# Reading an antibody interface one mutation at a time: a nucleotidyltransferase domain protein from Desulfurococcaceae

Target (the sequence may be one domain of the full protein): MEKLELLKRWREFSLIVAKAAKEILRDSLKAVYVVGSIAEGKATVYSDIDIAIVVNSIELKNIDVAIDIKLKAEELGLPINTPLDIKIITEDEFRKYLGKIYRKAIEIQIDGKQQLSEHL

Starting design, an antibody Fv with H: for the heavy chain and L: for the light chain, each numbered sequentially: VH: EVQLVESGGGLVQPGGSLRLSCAASGLPLSGSWLRWVRQAPGKGLEWVSLIDLNGSIDYADSVKGRFIISRHNSKNILYLQMNSLRAEDTAVYFCARFYPVRGGDVWGQGTAVTVSA VL: DIQLTQSPSFLSASVGDRVTITCRASQGISRRLAWYQQKPGRAPKLLIYAAYYLQSGVPSRFSGSGSGTVFTLTISSLQPEDFATYYCQQSYDWDSTFGQGTKLEIK

Computed backbone of the complex, before any changes:
């Protein structure tokens, strides 16, 4: 699948990642957002699907946790070559980044519905 | 450097009790999925108990009702309280970090438990 | 219970040989299969996870393959330090059963 075609399906793929994050993190998961160029409506063929996974503990800020979430997402149907960038952050970090490096954030609802959430 | 170190093993009579400890350094147990796995002399690996990130617990049927897993987050120690011990509980007991999809990437060196009359 | 059966139970080979160990699951487990190496008196060491991925620090002569119910571990050029027992382990359900092990002896 061409990278551009994968980027067009970012809503579908971000929902899969959110479901994977919920299965791995359970109650430690606070929210999942799409951020970066896709959230700002500025995506190009060079863009990634940037996902911020918000957790309740700094101890969960770990690349190995992100790897396990991605592996789970692949099981749930995420294509292996999806241009995906998963970052795990705390609630405090998300508040600091919002309106700065996260100029827009789109919250992904795990109950199967996606809602736009703008924090300007 | 990440390490897990088990202690508390020894010789005990059937019906007795032991508490195993697993001290962690270089990883926070509060951010980890943890398991006890045992290996009887000359045999393969057998899972015993788990505690996940959120404190959810499960046990192998062979130990359910006799063994109690717990985690002390501030001390960074995982415990296994073993009660009503039987000869078939004789094994080396390992603690390990087990990511739900990836599996056990960090293991301790084990502590030996012998249950013998 | 998901049962894992390894073959062979014993394997004897020379340095430089290519060896293959098979793990069969009693039901489909997707790619939820890990491989471990264990030397006498030591803890298991993760080699391969999710059927294919090499754990950090593991030599590239180790590889994994398979899907569903049949999985293989391959050592492309056997080294003296590869003498060990090898276990497969499923992570498809939470009880994470292990195979019975394959003892690899070096001639």
């Amino acid at each position: 699948m061409e990278k551009l075609e994968l980027l067009k399906r970012w809503r579908e793929f971000s929902l899969i990642v959110a479901k994977a994050a919920k299965e791995i993190l359970r109650d430690s998961l606070k929210a999942v957002y799409v951020v970066g160029s896709i959230a700002e409506g500025k995506a190009t063929v060079y863009s990634d699907i940037d996902i911020a996974i918000v957790v309740n503990s700094i101890e969960l800020k770990n690349i190995d946790v992100a790897i396990d979430i991605k592996l789970k997402a692949e099981e749930l149907g995420l294509p292996i070559n999806t241009p995906l960038d998963i970052k795990i952050i705390t609630e405090d970090e998300f508040r600091k980044y919002l309106g700065k490096i996260y100029r827009k954030a789109i919250e992904i609802q795990i109950d199967g519905k996606q809602q736009l959430s703008e924090h300007l | 450097e990440v390490q897990l170190v088990e202690s508390g093993g020894g010789l005990v009579q059937p019906g007795g009790s032991l508490r195993l400890s697993c001290a962690a350094s270089g990883l926070p147990l509060s951010g980890s999925w943890l398991r006890w796995v045992r290996q009887a002399p000359g045999k393969g690996l057998e899972w015993v108990s788990l505690i996940d990130l959120n404190g959810s617990i499960d046990y192998a049927d062979s130990v359910k009702g006799r063994f109690i897993i717990s985690r002390h987050n501030s001390k960074n120690i995982l415990y296994l309280q073993m009660n009503s011990l039987r000869a078939e509980d004789t094994a080396v007991y390992f603690c390990a970090r087990f990511y739900p999809v990836r599996g056990g990437d960090v293991w301790g060196q084990g502590t030996a438990v012998t249950v013998s009359a | 219970d998901i049962q894992l059966t390894q073959s062979p139970s014993f394997l004897s080979a020379s340095v430089g040989d290519r060896v293959t160990i098979t793990c069969r699951a009693s039901q489909g487990i997707s790619r939820r299969l890990a491989w471990y190496q264990q030397k006498p008196g030591r803890a298991p060491k993760l080699l391969i996870y999710a059927a294919y991925y090499l754990q950090s620090g593991v030599p590239s002569r180790f590889s994994g393959s398979g899907s569903g119910t049949v999985f293989t571990l391959t050592i492309s050029s056997l080294q003296p330090e590869d003498f060990a027992t090898y276990y497969c382990q499923q992570s498809y359900d939470w009880d994470s059963t292990f195979g019975q092990g394959t003892k690899l002896e070096i001639k």

Every structure and every binding outcome below is computed, not measured; the verdicts come from a predicted interface score.

## Light-chain loops CDR-L1 and CDR-L2

The first mutant carries two mutations, L:serine 30 to aspartate and L:tyrosine 53 to valine. Summary line: L:Ser30 to aspartate with L:Tyr53 to valine, and binding to the target. Predicted direction: downward, so the starting design remains the current lead. In that lead, L:Ser30 in CDR-L1 only grazes the target's Glu75, while L:Tyr53 in CDR-L2 lies against the target's Leu71. Neither replacement is placed with confidence, so no new contacts can be read. A likely factor is that aspartate brings a negative charge towards a glutamate, but valine also gives up the tyrosine ring, and the pair doesn't separate the two.

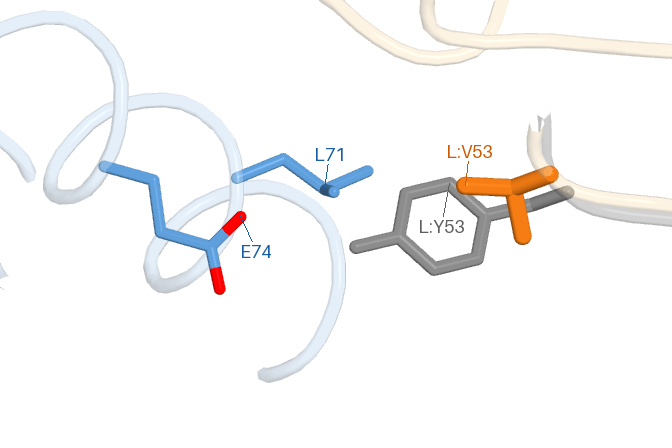
Close-up of L:tyrosine 53 to valine, with the old side chain in gray, the new one in orange and the target's Leu71 and Glu74 in blue. The close-ups each come from a single predicted structure, whose polar contacts are dashed; the text follows the consensus of the predictions, so the two can differ.

## The heavy chain's CDR-H3, and CDR-L1 beside it

Next comes a single mutation, H:arginine 97 to asparagine. Per the model, it probably lowers affinity for the target, and the current lead stands. H:Arg97 sits in CDR-H3 and has only a light touch on the target's Asp64. The asparagine has no confident placement. The simplest inference is lost charge: arginine is positive and suits an acidic neighbour, while asparagine is neutral.

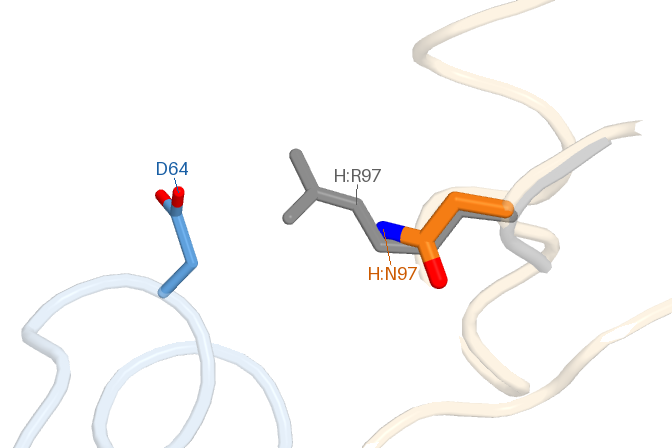
Close-up of H:arginine 97 to asparagine, laid onto the earlier design's pose, with the target's Asp64.

Then two mutations together: H:valine 101 to phenylalanine and L:serine 30 to isoleucine. The predicted grip of this variant on the target loosens, and by a lot; the lead is unchanged. H:Val101, in CDR-H3, does two jobs in the lead. Its backbone hydrogen-bonds to the target's Asp68, and the residue packs against Asp68, Leu71 and Lys72. With both mutations in, neither new residue has a trustworthy position. Phenylalanine is much bulkier than valine and may not fit here, though isoleucine 30 could share the blame.

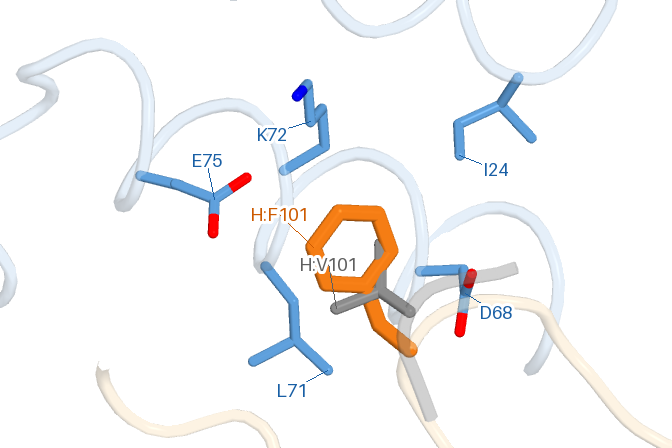
Close-up of H:valine 101 to phenylalanine, with the target's Ile24, Asp68, Leu71, Lys72 and Glu75.

The following mutant pairs H:proline 28 to lysine with L:arginine 31 to glycine. It should bind the target about as the current lead does, according to the prediction, and it isn't carried forward. H:Pro28, in CDR-H1, rests on the target's Glu59, and H:Lys28 still does. L:Arg31, in CDR-L1, forms a salt bridge with the target's Glu74, and glycine has no side chain to replace it. Perhaps that salt bridge counts for little, or perhaps a positive lysine near Glu59 makes up for it; the pair can't say which.

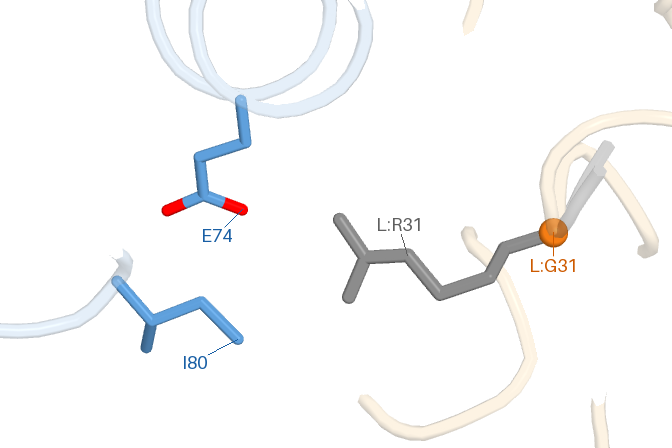
Close-up of L:arginine 31 to glycine, with the target's Glu74 and Ile80.

## The aromatic at H:99, and CDR-H2

H:tyrosine 99 to serine is tested alone. As a result, predicted affinity toward the target is lost, and heavily; the lead stays put. H:Tyr99 is a CDR-H3 residue whose side chain covers the target's Asp64, Val65 and Asp68. The serine can't be placed confidently. Serine is small and has no ring, so it probably leaves much of that surface uncovered.

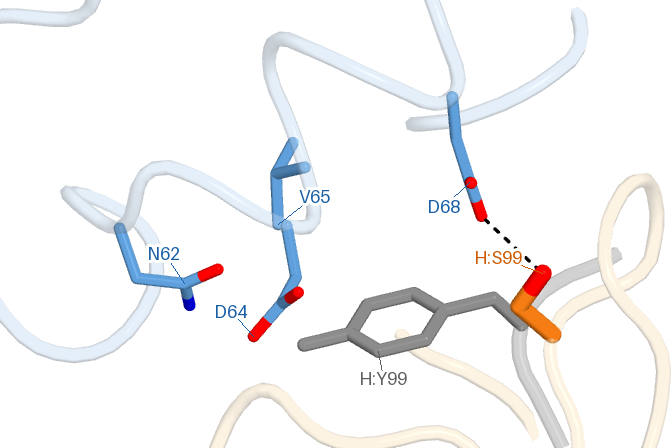
Close-up of H:tyrosine 99 to serine, with the target's Asn62, Asp64, Val65 and Asp68.

The same position changes again, now with a partner: H:aspartate 52 to asparagine and H:tyrosine 99 to histidine. Summary line: this double mutation and binding to the target. Predicted direction: steeply downward, with no change of lead. H:Asp52, in CDR-H2, makes a salt bridge with the target's Arg26, which a neutral asparagine cannot make. Histidine keeps an aromatic ring, but a smaller and more polar one than tyrosine's. Neither residue gets a confident placement, and the drop can't be divided between them.

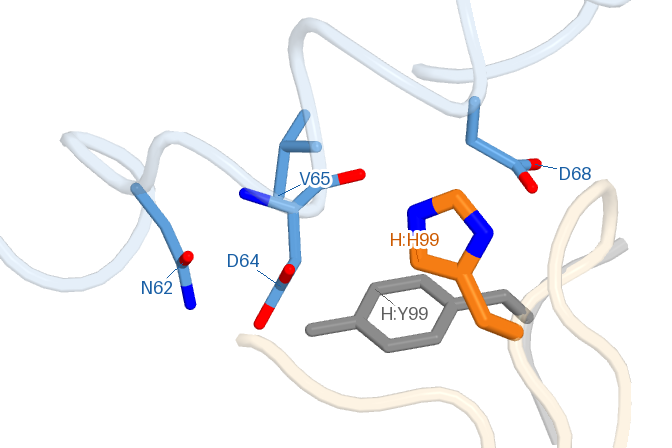
Close-up of H:tyrosine 99 to histidine, laid onto the earlier design's pose, with the target's Asn62, Asp64, Val65 and Asp68.

## Back to CDR-L1

L:serine 30 to lysine is a single mutation. Per the model, it probably boosts affinity for the target, and this mutant becomes the current lead. The serine had only skimmed the target's Glu75; the lysine settles against it. Its longer side chain reaches further, and its positive charge suits a glutamate, which is the likely reason for the gain.

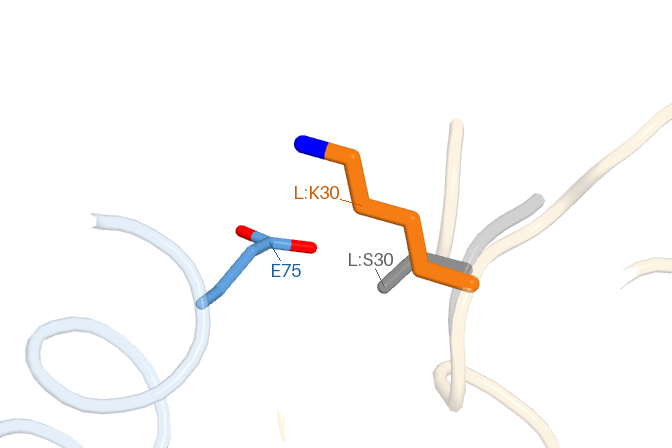
Close-up of L:serine 30 to lysine, with the target's Glu75.

## H:Pro100 at the tip of CDR-H3

Working from the lysine 30 lead, H:proline 100 becomes arginine. The modelled grip of this variant on the target loosens badly, and the lead holds. H:Pro100 nestles against the target's Ile24, a greasy side chain. The arginine has no reliable position in the model. A long, charged side chain is a poor match for a spot where a compact, nonpolar one was resting on isoleucine, and that may be the whole story.

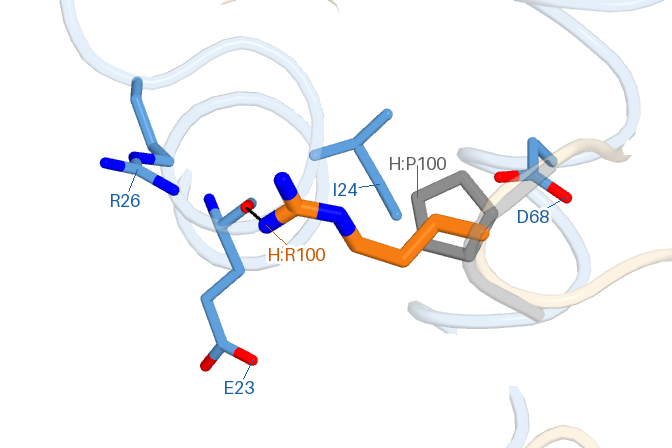
Close-up of H:proline 100 to arginine, with the target's Glu23, Ile24, Arg26 and Asp68.

Another mutant combines H:proline 28 to arginine with H:proline 100 to aspartate. It should bind the target less avidly than the current lead, by prediction, so the lead is kept. On paper there is plenty to like: H:Arg28 adds a salt bridge to the target's Glu59, and H:Asp100 gains one with Lys72 plus a backbone hydrogen bond to Asp68. But H:Asp100 also puts its negative charge near that of Asp68, and its packing on Ile24 is gone. Elsewhere, H:Trp33 no longer packs on Val65, and both H:Asp52 and H:Ser56 lose their bonds to Arg26. New polar contacts probably don't repay those losses.

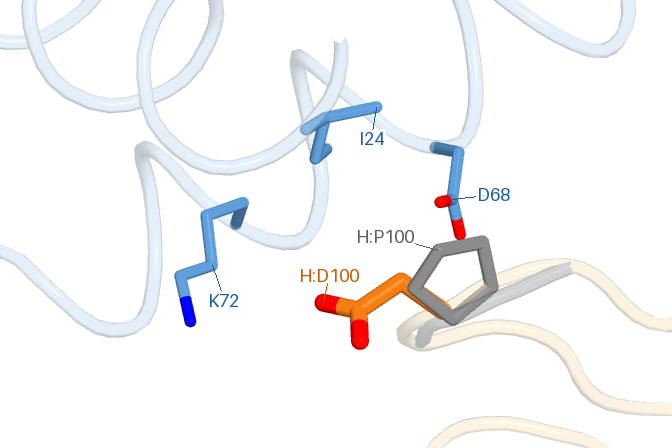
Close-up of H:proline 100 to aspartate, with the target's Ile24, Asp68 and Lys72.

## Leucines at H:97 and L:50

Here H:arginine 97 goes to leucine and L:alanine 50 to leucine. As a result, predicted affinity toward the target is lost, and the lead doesn't change. H:Arg97 touches the target's Asn62 and Asp64 lightly; H:Leu97 makes no steady contact. In CDR-L2, L:Leu50 packs on the target's Leu71 just as the alanine did. Other contacts slip too: H:Tyr99 on Val65, L:Lys30 on Glu75, and the salt bridge from L:Arg31 to Glu74. Losing the positive charge at 97 is a reasonable suspect, since asparagine there was also predicted to be worse, but the bulkier leucine 50 isn't cleared.

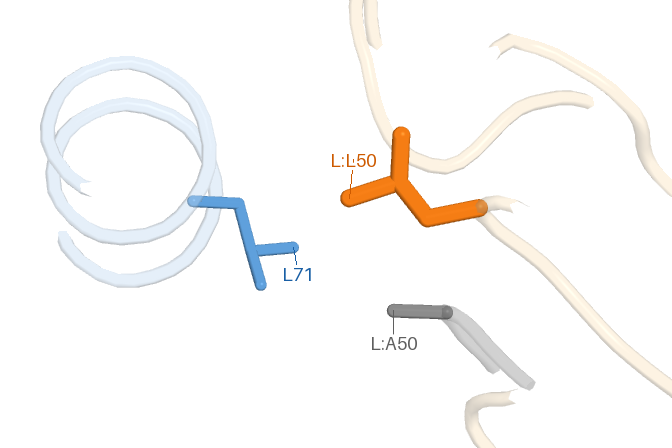
Close-up of L:alanine 50 to leucine, with the target's Leu71.

## CDR-H1 and CDR-H2 together

Two mutations again: H:glycine 31 to methionine and H:aspartate 52 to tryptophan. Summary line: the pair and binding to the target. Predicted direction: far downward, leaving the lead in place. H:Gly31, in CDR-H1, merely brushes the target's Glu59 and Leu60, whereas H:Met31 packs on both and on Ser57. H:Trp52, however, has no steady contact, so the salt bridge to Arg26 disappears. The hydrogen bonds from H:Asn54 to Ser28 and from H:Ser56 to Arg26 go with it. Extra methionine contact evidently doesn't rescue the pair; tryptophan has no charge to offer Arg26, which probably matters.

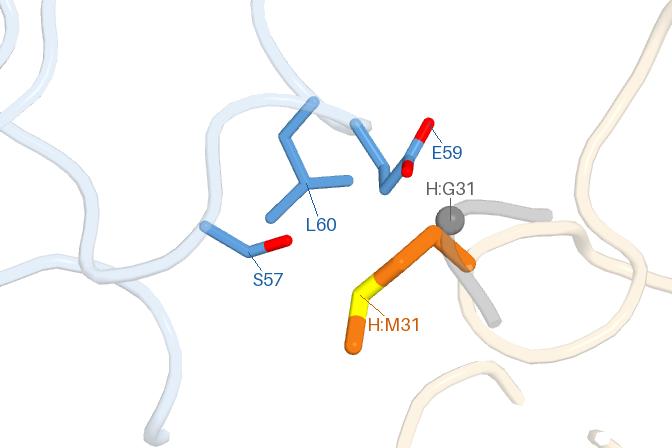
Close-up of H:glycine 31 to methionine, with the target's Ser57, Glu59 and Leu60.

H:leucine 53 to arginine stands alone. Per the model, it probably lowers affinity for the target by a wide margin, and the lead survives. H:Leu53, in CDR-H2, packs on the target's Leu60, one nonpolar side chain against another. The arginine has no confident placement. Swapping a greasy contact for a charged side chain likely costs more than it returns.

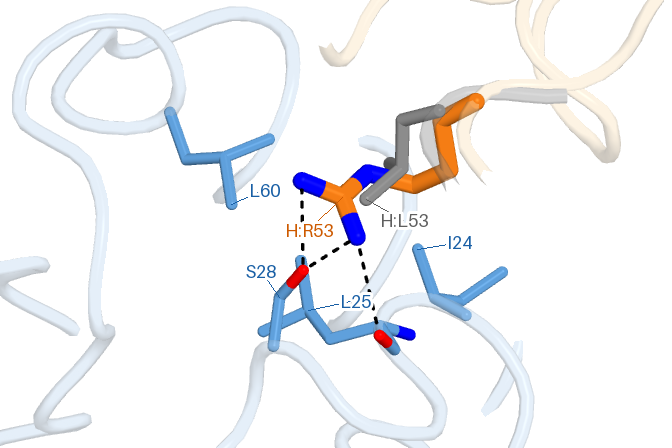
Close-up of H:leucine 53 to arginine, with the target's Ile24, Leu25, Ser28 and Leu60.

## H:99 again, with L:52

This mutant joins H:tyrosine 99 to phenylalanine with L:tyrosine 52 to aspartate. The predicted grip of the variant on the target tightens, and it becomes the current lead. H:Phe99 covers the same Asp64, Val65 and Asp68 as the tyrosine did. L:52, in CDR-L2, has no steady target contact before or after, and the salt bridge from L:Arg31 to Glu74 is lost. So the contacts don't explain the gain, and neither mutation can claim it. What does follow is that the ring at H:99 seems to manage without its hydroxyl.

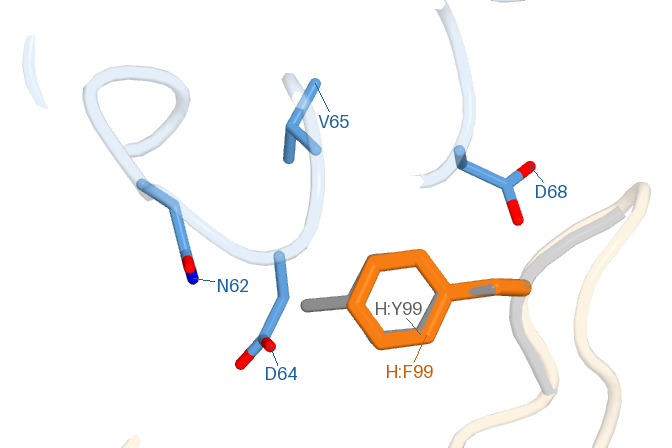
Close-up of H:tyrosine 99 to phenylalanine, with the target's Asn62, Asp64, Val65 and Asp68.

From that lead, L:aspartate 52 goes to asparagine. The mutant should bind the target much as the current lead does, by prediction, and the lead is retained. Neither residue steadily touches the target. That fits a position where the negative charge itself matters little.

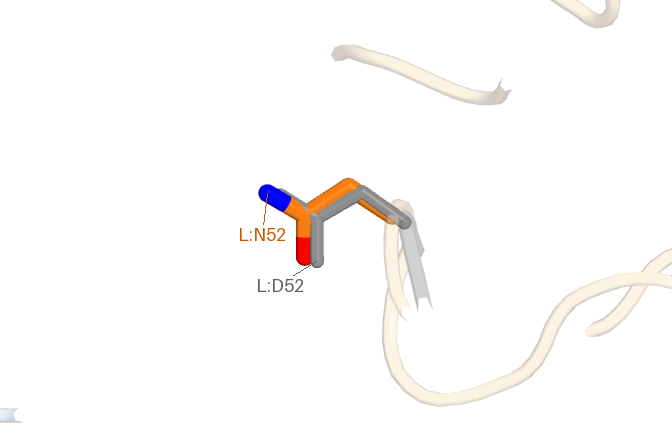
Close-up of L:aspartate 52 to asparagine, with no target residue close enough to be drawn.

## H:Val101 on its own

H:valine 101 to phenylalanine returns, this time without a partner. As a result, predicted affinity toward the target is lost, and the lead stays. The backbone hydrogen bond to Asp68 survives, as does packing on Leu71 and Lys72. The phenylalanine adds contact with Glu75 but no longer packs on Asp68. Its extra bulk probably suits this site less well than valine's compact shape.

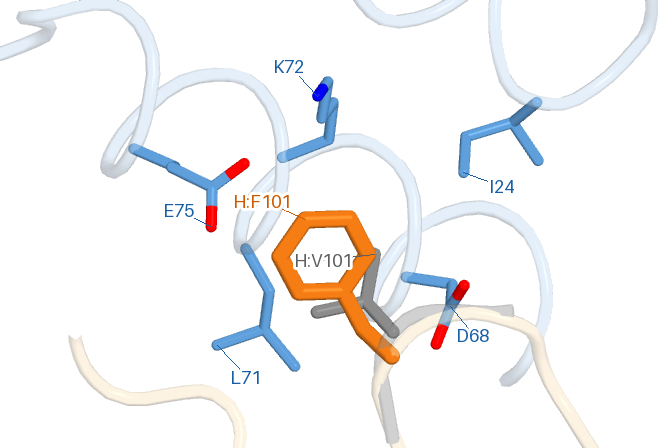
Close-up of H:valine 101 to phenylalanine, with the target's Ile24, Asp68, Leu71, Lys72 and Glu75.

## The final design

The best design overall carries L:lysine 30, H:phenylalanine 99 and L:aspartate 52. It is predicted to bind far better than the starting design, with moderate confidence in the modelled interface: VH: EVQLVESGGGLVQPGGSLRLSCAASGLPLSGSWLRWVRQAPGKGLEWVSLIDLNGSIDYADSVKGRFIISRHNSKNILYLQMNSLRAEDTAVYFCARFFPVRGGDVWGQGTAVTVSA VL: DIQLTQSPSFLSASVGDRVTITCRASQGIKRRLAWYQQKPGRAPKLLIYAADYLQSGVPSRFSGSGSGTVFTLTISSLQPEDFATYYCQQSYDWDSTFGQGTKLEIK

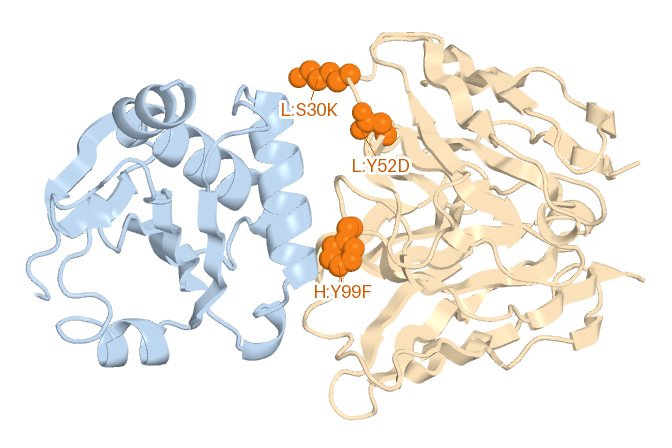
The whole final complex, with the target in pale blue, the binder in pale orange and the side chains that differ from the start as orange spheres.

## What this target wants from a binder

The predictions favor a heavy chain that does most of the work, with nonpolar side chains at its core. At H:99 they favor a large aromatic: tyrosine and phenylalanine both serve, serine fails badly alone, and histidine fails in a pair. H:100 wants a compact nonpolar residue against Ile24; arginine is strongly disfavored, and aspartate did poorly alongside another mutation. H:53 wants leucine against Leu60, not arginine. H:101 wants valine rather than phenylalanine.

Around that core, charge should complement the target. Keeping H:Asp52 opposite Arg26 looks wise, though both replacements came with partners. H:Arg97 faces Asp64, and in the final model it forms a salt bridge there; asparagine alone was worse, and leucine was worse in a pair. On the light chain, lysine at L:30 suits Glu75, while aspartate and isoleucine appeared only in poorer pairs.

Some positions remain open. L:52 tolerates aspartate or asparagine. L:Arg31 may be dispensable, as its salt bridge is missing from the best design. The evidence on H:28 and L:50 is tangled up with other mutations. The thing to avoid is trading a snug nonpolar contact for a charged side chain, even one that promises new salt bridges.